The surface this nanobody came to cover lay on an outer membrane lipoprotein-sorting protein from Rufibacter. It spanned strands, loops and a stretch of helix, and it mixed arginines and other polar side chains with hydrophobic ones. All the structures and changes in binding described here were computed, and none was measured.

The target sequence was: MRLILFLLLFSGSLLSLKCQQNAPATENSTADPKAAAIAQNVMEALGGQEGWDNTRYLAWTFNNQYHVWDKKTNDLRYERGDSLVVIYNLDNKEGQVFLRGTQVTDTATANPILRRMYPAWANNSYWLLMPYKLQDPGVTLAYVGEGKTQAGAPAEILQMTFSKVGVTPENKYLVAVDKQSNLITEWSYFSKYTDDTATFTRPWTNYQRYGDILLSSGRSTDPADRVNIRDIAVPASLPAEVFKSPTPLDRSRIK

The starting nanobody was: EVQLVESGGGLVQPGGSLRLSCAASGFTFSSYDMSWVRQAPGKGLEWIGRIRRNGSAKYNPSLKSLVTISRDNSKNTLYLQMNSLRAEDTATYYCARVDPDYDDDLSPLGNIDYWGQGTTVTVSS

Predicted complex (target, then binder):
């Protein structure tokens, strides 16, 4: 099964994928106050809004894709495998493609790669950062009820959707908030809103502190599974070469 | 550790033929589509083609008549047969693994996650 099938809908400060709904920025004002209270408790357990707002640099690997993101400038470094490097900006959607250390100047080759960068960043950052985005503009939360995770832990279940008011959502997430920790410990994605069976269900385990925030790295019961998030860092500063170097970084220098 | 090791390069006269091999290790070879890519001296990378895990292949239209890609999953080996070689076919030839999450036809070089070290083919009289 391909992980690229995990296309996500975003709103707020993130641009949606071409296949995602571009919902207006809508604060989900109190339509479900219990869902909002649970989401606030999640944010507090993660380190609070201030810790998230003060976080500037993020680095992580998802599914053999390495990212270094400057949240302030929206500069992105993207690496895949041992040879693809893209230096990109999420706001103007421009960048440079390097293969095996050499810039790809042929636009028929470079442009399809560049067009992938925003969707890849959107999807792959959501697999790391979804718990911080529960109350972003365009997200509709609803309290579903109490439930249990696949591991059997008691949880409060929230539904996330991204459609415009009055439009049936295309898809949905169900997220499980652990009743003891207030951390999100499981999520389920439904590629069609009306489906009874999730497209996937994944744990959110191994929360650790990075700078002022908590981030989870576990997405599978198998530690070797490539869906697990690797190389997580929240550095205070970046080496100068991060947004310049045409070859893969020494990731140990991104701390 | 994913490893791709090309062999079979060397000097060949114009009009000649050559078969390159790529020995794969560190992953389940039969579960991955594979590609060949080349780079002539001073030129950019040129995608040659992709062979699916089931043995069906797709080629760069400009090279389609010159090359045949095959695989032997029991030997973890990828092959490139080249015929009627010309001086412009002088290049380093790379074995490459296709990332199964990125197997679209619009970005054949962008689909690659691991590259071999390359083997050099020189076509000269």
């Amino acid at each position: 099964m391909r992980l690229i099938l995990f296309l996500l809908l975003f709103s707020g400060s993130l641009l949606s994928l071409k296949c995602q709904q571009n919902a207006p920025a809508t604060e989900n004002s109190t339509a479900d106050p219990k869902a909002a209270a649970i989401a606030q408790n999640v944010m507090e357990a993660l380190g609070g809004q201030e810790g998230w707002d003060n976080t500037r640099y993020l680095a992580w690997t998802f599914n053999n894709q390495y990212h270094v993101w400057d949240k302030k400038t929206n500069d992105l470094r993207y690496e895949r495998g041992d040879s693809l490097v893209v230096i990109y900006n999420l706001d103007n959607k421009e960048g440079q493609v390097f293969l095996r250390g050499t810039q790809v100047t042929d636009t028929a080759t470079a442009n399809p790669i560049l067009r992938r960068m925003y969707p890849a960043w959107a999807n792959n950052s959501y697999w790391l950062l979804m718990p911080y985005k529960l109350q972003d503009p365009g997200v509709t939360l609803a309290y579903v009820g109490e439930g249990k995770t696949q591991a059997g832990a008691p949880a409060e279940i929230l539904q996330m959707t991204f459609s415009k008011v009055g439009v049936t959502p295309e898809n949905k997430y169900l997220v499980a908030v652990d009743k003891q920790s207030n951390l999100i410990t499981e999520w389920s994605y439904f590629s069609k809103y009306t489906d009874d069976t999730a497209t996937f269900t994944r744990p959110w385990t191994n929360y650790q502190r990075y700078g002022d925030i908590l981030l989870s790295s576990g997405r599978s019961t198998d530690p070797a599974d490539r869906v697990n998030i690797r190389d997580i860092a929240v550095p205070a500063s970046l080496p100068a070469e991060v947004f310049k170097s045409p070859t893969p970084l020494d990731r140990s220098r991104i701390k | 550790e994913v490893q791709l090791v090309e062999s079979g390069g060397g000097l060949v006269q114009p009009g000649g033929s050559l078969r390159l091999s790529c020995a794969a290790s560190g992953f389940t070879f039969s579960s991955y589509d594979m590609s060949w890519v080349r780079q002539a001296p001073g030129k950019g990378l040129e995608w040659i083609g992709r062979i699916r895990r089931n043995g069906s292949a797709k080629y760069n239209p400009s090279l389609k008549s010159l090359v045949t890609i095959s695989r032997d999953n029991s030997k973890n080996t990828l092959y490139l047969q080249m015929n009627s070689l010309r001086a412009e076919d002088t290049a380093t030839y790379y074995c490459a693994r296709v990332d199964p999450d990125y197997d679209d036809d619009l970005s054949p070089l962008g689909n690659i996650d691991y590259w071999g070290q390359g083997t050099t083919v020189t076509v000269s009289s």

That nanobody had no reliable placement on the target and served as the first baseline, meaning the best design so far. Every replacement was made in the binder, in its CDR3 loop unless noted, and numbering ran sequentially along each chain.

The first variant combined D101N, L106D and I112L, and predicted affinity stayed about the same. An acid became an amide, a leucine became an acid, and an isoleucine became its isomer. The binder remained unplaced, leaving no contacts to interpret.

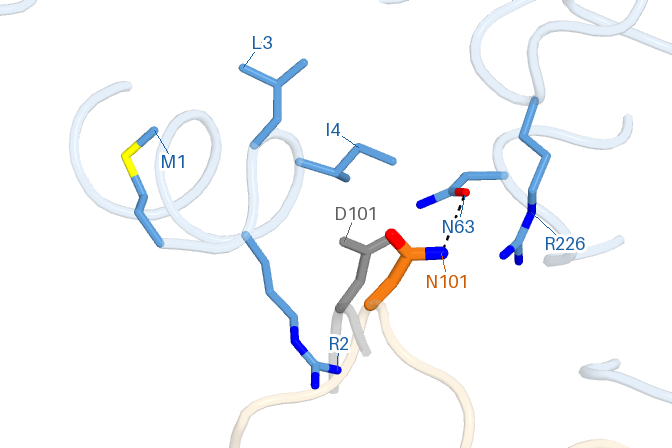
D101N is shown with the old side chain in gray, the new one in orange, and target residues including Leu3, Asn63 and Arg226 in blue. Each close-up shows one of several predicted models, with close polar atoms joined by dashes; the description keeps to bonds found in a majority of the models.

D103N alone was also expected to leave affinity essentially unchanged. It removed a negative charge while preserving the side chain's shape, and still no dependable pose emerged.

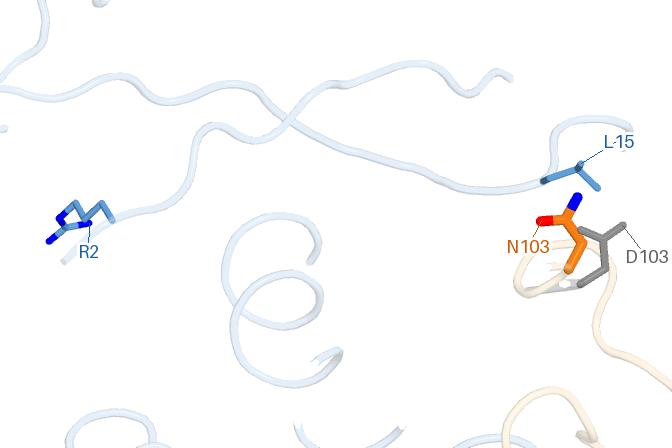
D103N appears with target Arg2 and Leu15.

Next came D101Y, L109E and Y114N, together expected to reduce affinity. The loop gained a ring at one position, lost one at another and exchanged a leucine for an acid. Without a settled pose, contacts could not explain the decline.

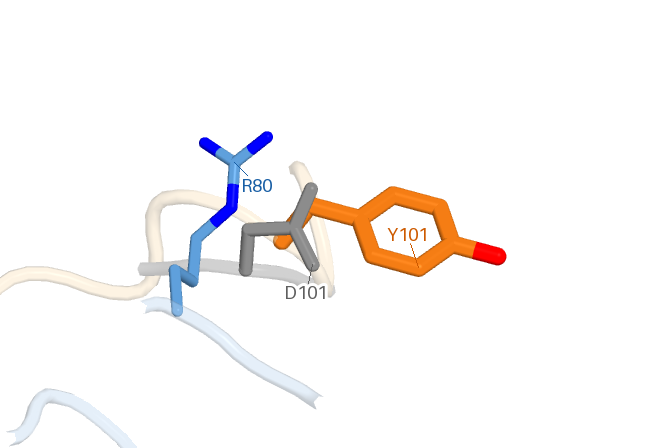
D101Y is drawn with target Arg80, the old binder laid onto the new pose.

D101Y by itself was expected to enhance affinity greatly, and it became the baseline. The binder now had a well-defined pose, with its Tyr101 resting against target Asn63 and Gln65. A broad ring probably offered these amides more packing surface than a short carboxylate could. By implication, L109E, Y114N or both had outweighed that benefit in the previous variant.

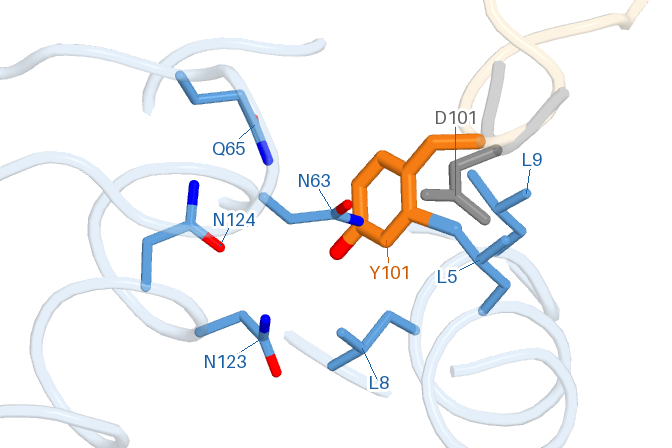
D101Y is shown with target residues including Asn63 and Gln65.

On this baseline, Y101L, Y102S and L109Q were expected to reduce affinity sharply. Binder Tyr102 had hydrogen-bonded to target Gln65 and lain against Gln65, Arg80 and Arg116, while binder Leu109 had met target Leu99 and Thr109. With two rings and that leucine gone, the pose became uncertain. Lost packing was a likely cause, though no single replacement could be blamed.

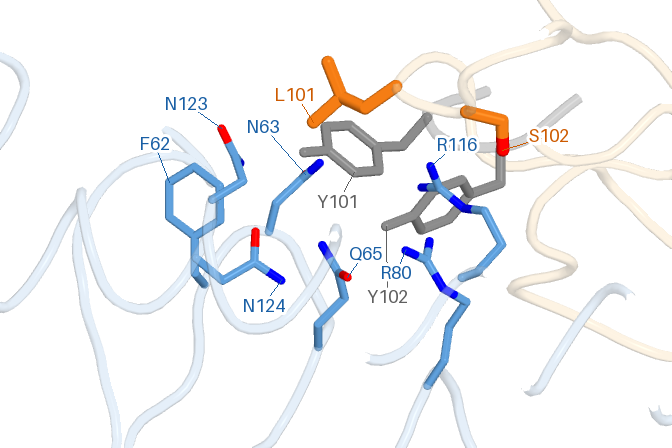
Y101L and Y102S appear with target residues including Asn63, Gln65, Arg80 and Arg116.

Y102F, L106D and Y114R brought a large predicted enhancement in affinity, and all three were carried forward. Binder Phe102 gave up the hydroxyl's hydrogen bond and packed against target Asn63, Gln65 and Arg80. Binder position 106 still only grazed target Pro112, and binder Arg114 leaned on target Asp82 as the tyrosine had, now with a complementary charge.

Elsewhere, binder Asp99 gained a hydrogen bond to target Asn64 and binder Tyr101 reached target Leu3, while binder Trp115 left target Ser83. This variant alone could not apportion the credit.

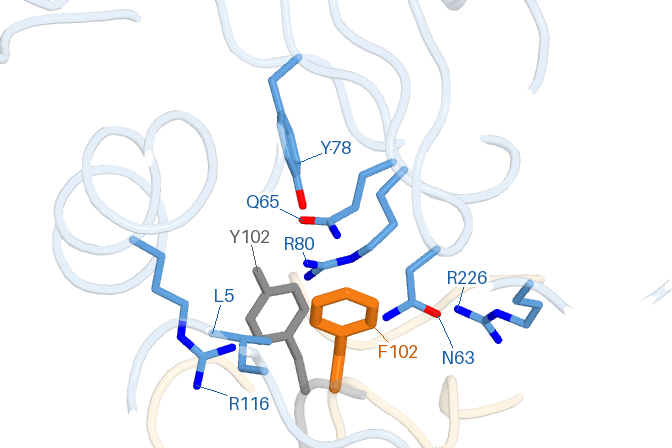
Y102F is drawn with target residues including Asn63, Gln65 and Arg80.

F102Y put the hydroxyl back and was expected to reduce affinity. The hydrogen bond to target Gln65 returned, but the ring lost target Asn63, and binder Asp103 lost its salt bridge to target Arg2. This isolated a preference for phenylalanine, perhaps because accommodating the hydroxyl cost more than its bond repaid.

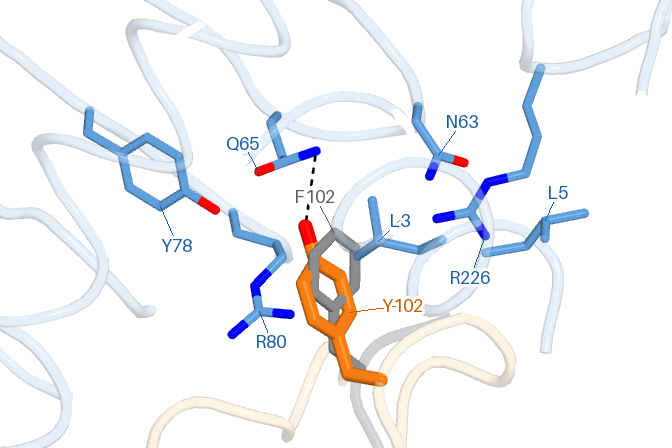
F102Y appears with target residues including Asn63, Gln65 and Arg80.

With D99Y, F102A and D113P, expected affinity fell steeply. Binder Asp99 had engaged target Asn64 and formed a salt bridge with Arg226, and binder Asp113 had shared a backbone-to-backbone hydrogen bond with target Asp82. Tyrosine removed a charge, alanine removed a ring, and proline constrained the backbone and took away its amide hydrogen. Any of these might explain why the binder could no longer be placed reliably.

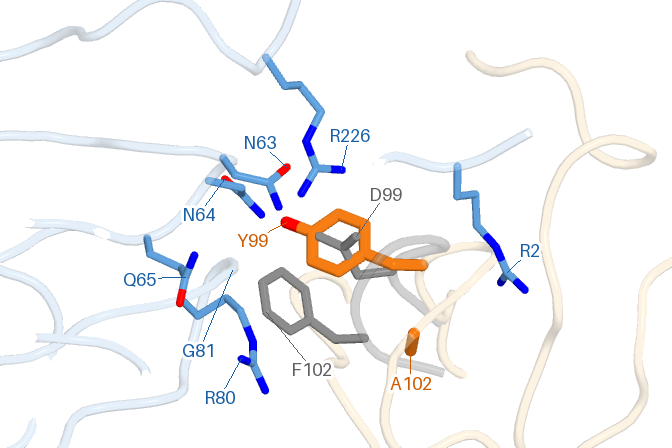
D99Y and F102A are laid onto the earlier design's pose, with target residues including Asn64, Gln65 and Arg226.

The single replacement D103Y was expected to reduce affinity greatly. The aspartate had paired with target Arg2, whereas the tyrosine found no lasting partner. The pose shifted, separating binder Asp99 from its hydrogen bond with target Asn64 and binder Tyr101 from target Leu3, although binder Trp115 regained target Ser83. The short acid seemed to help hold the loop in register.

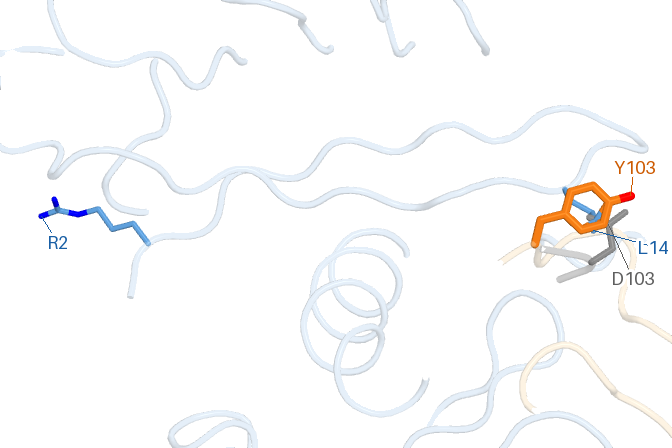
D103Y is shown with target Arg2 and Leu14.

For L109T, the prediction was a large reduction in affinity. Leucine had nestled against target Leu99 and Thr109, which the shorter, more polar threonine scarcely reached. The bridge from binder Asp103 to target Arg2 also disappeared. This patch apparently needed a nonpolar side chain with enough reach.

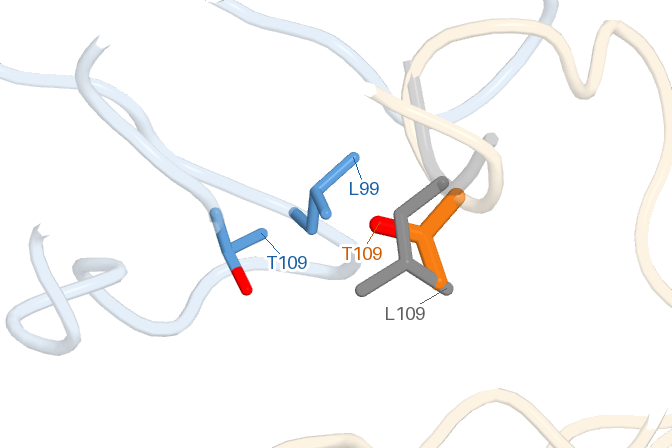
L109T appears with target Leu99 and Thr109.

A variant joining R53Y in CDR2 with Y101D and N111G was expected to reduce affinity. Binder position 53 had no persistent contact either way. Binder Asp101 hydrogen-bonded to target Asn63, in place of the tyrosine's packing against target Leu3, Asn63 and Arg226. Binder Asn111 had hydrogen-bonded to target Arg116, while the glycine merely brushed target Arg80.

Binder Asp99 picked up a salt bridge to target Arg80 and binder Ser107 met target Pro112, but binder Phe102 lost target Gln65 and Arg80, and the bridge to target Arg2 broke. The new contacts apparently did not make up for the old.

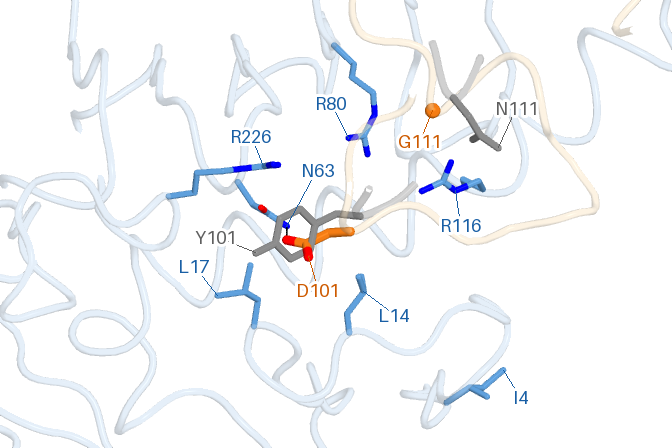
Y101D and N111G are drawn with target residues including Asn63, Arg80 and Arg116.

D99W, P100A and F102D were expected to reduce affinity substantially. In a shifted pose, binder Trp99 took over the phenylalanine's place against target Asn63, Gln65 and Arg80 and bonded to the Asn63 backbone, while binder Asp102 paired with target Arg116. Binder position 100 stayed marginal, and binder Tyr101 lost target Leu3. Swapping the places of acid and ring plausibly cost too much, including the acid's links to target Asn64 and Arg226.

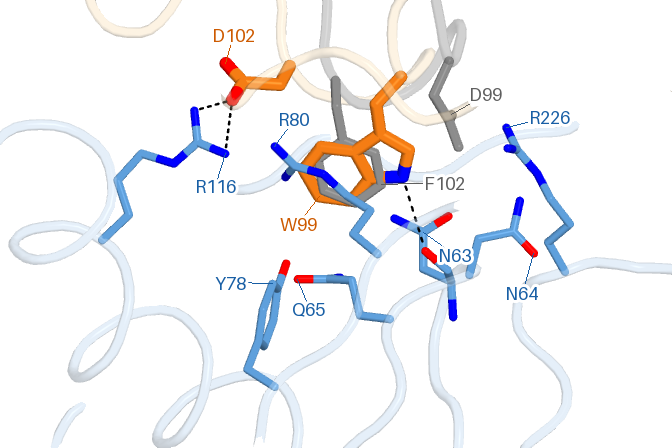
D99W and F102D appear with target residues including Asn63, Arg80 and Arg116.

Predicted affinity dropped markedly with R114G. Arginine had lain against target Asp82, which glycine hardly touched, and binder Asp104 lost its salt bridge to target Arg116. Lost packing, lost charge and a looser backbone could each have contributed.

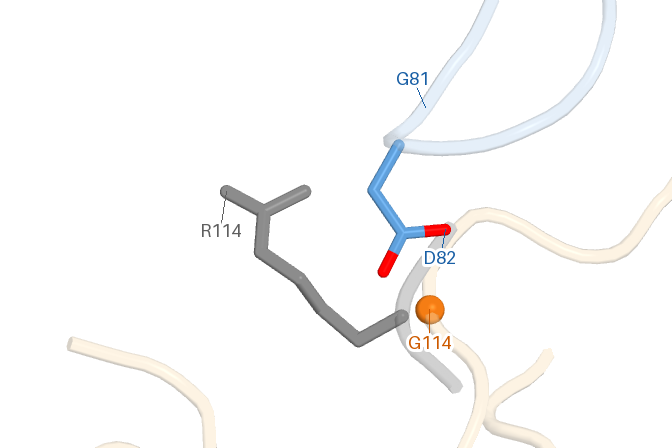
R114G is shown with target Gly81 and Asp82.

S56N in CDR2, together with Y101D and R114Y, was expected to reduce affinity greatly. Binder position 56 had no stable partner before or after. Binder Asp101 again traded ring packing for a hydrogen bond to target Asn63, and binder Tyr114 kept contact with target Asp82 without a positive charge. Those two replacements were the likelier causes, though neither was isolated.

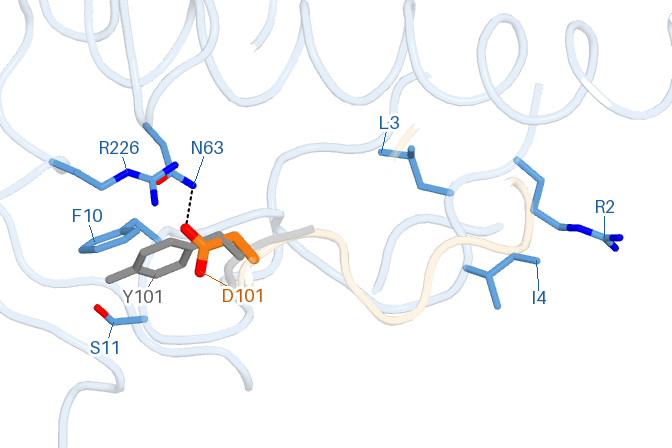
Y101D is drawn with target residues including Leu3, Asn63 and Arg226.

Combining Y101D, D103E and R114Y also gave a large expected reduction in affinity. Here binder Asp101 touched target Leu3, hydrogen-bonded to Asn63 and paired with Arg226, and binder Tyr114 stayed against target Asp82. Binder Glu103 lost target Arg2 despite keeping its charge, suggesting that length mattered. Binder Asp105 replaced Asp104 as the partner of target Arg116, and binder Trp115 regained target Ser83. The new salt bridges were not enough to rescue the variant.

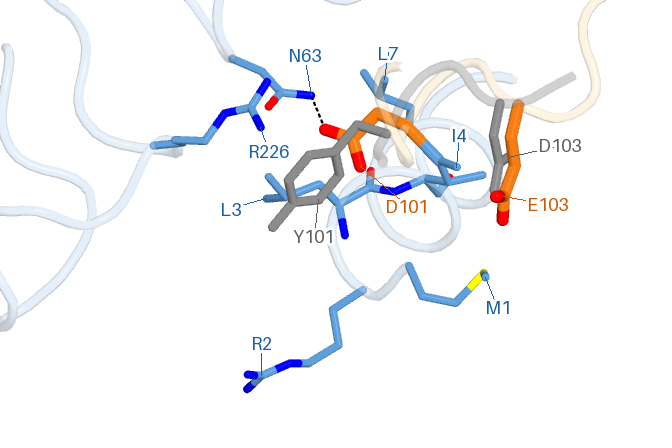
Y101D and D103E appear with target residues including Arg2, Leu3, Asn63 and Arg226.

L109M was expected to make little difference to affinity, so the baseline stood. Methionine kept target Thr109 but not Leu99, and binder Tyr101 slipped off target Leu3. A long nonpolar chain seemed an adequate substitute, though the contacts did not explain why those losses cost so little.

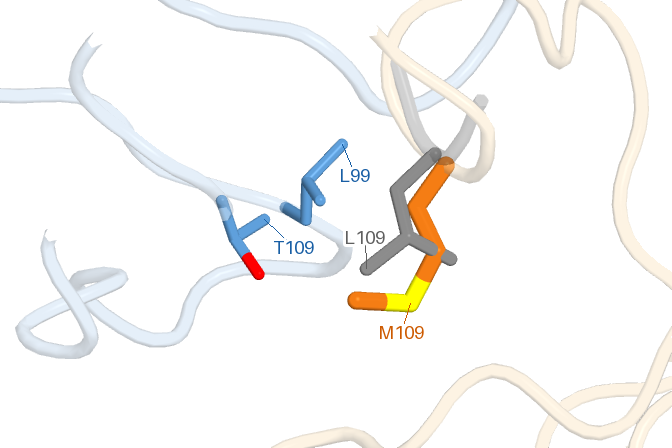
L109M is shown with target Leu99 and Thr109.

The best design overall therefore carried D101Y, Y102F, L106D and Y114R. It had a confidently modelled interface, and its replacements were expected to enhance affinity greatly over the start.

Its sequence was: EVQLVESGGGLVQPGGSLRLSCAASGFTFSSYDMSWVRQAPGKGLEWIGRIRRNGSAKYNPSLKSLVTISRDNSKNTLYLQMNSLRAEDTATYYCARVDPYFDDDDSPLGNIDRWGQGTTVTVSS

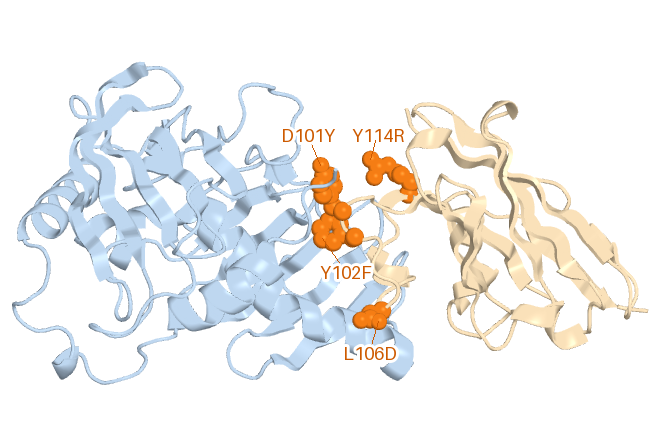
The whole final complex is shown with the target in pale blue, the binder in pale orange and the side chains that differ from the start as orange spheres.

What, then, did this target want from a binder? The predictions favored two rings in CDR3: Tyr101 against target Leu3, Asn63 and Arg226, and Phe102, without a hydroxyl, against target Asn63, Gln65 and Arg80. Around them, binder Asp99, Asp103 and Asp104 paired with target Arg226, Arg2 and Arg116, respectively. The predictions also favored leucine or methionine at binder position 109, and arginine at 114 beside target Asp82.

Support came from binder Asn111 bonding to target Arg116, from backbone hydrogen bonds at binder positions 110, 113 and 115 to target Arg80 and Asp82, and from the binder's framework residues Leu45, Tyr94 and Trp115 against target Leu99 and Arg100. The single replacements to avoid, by prediction, were tyrosine at 102 or 103, threonine at 109 and glycine at 114. Combinations that removed either ring were disfavored too, even when they brought new hydrogen bonds or salt bridges.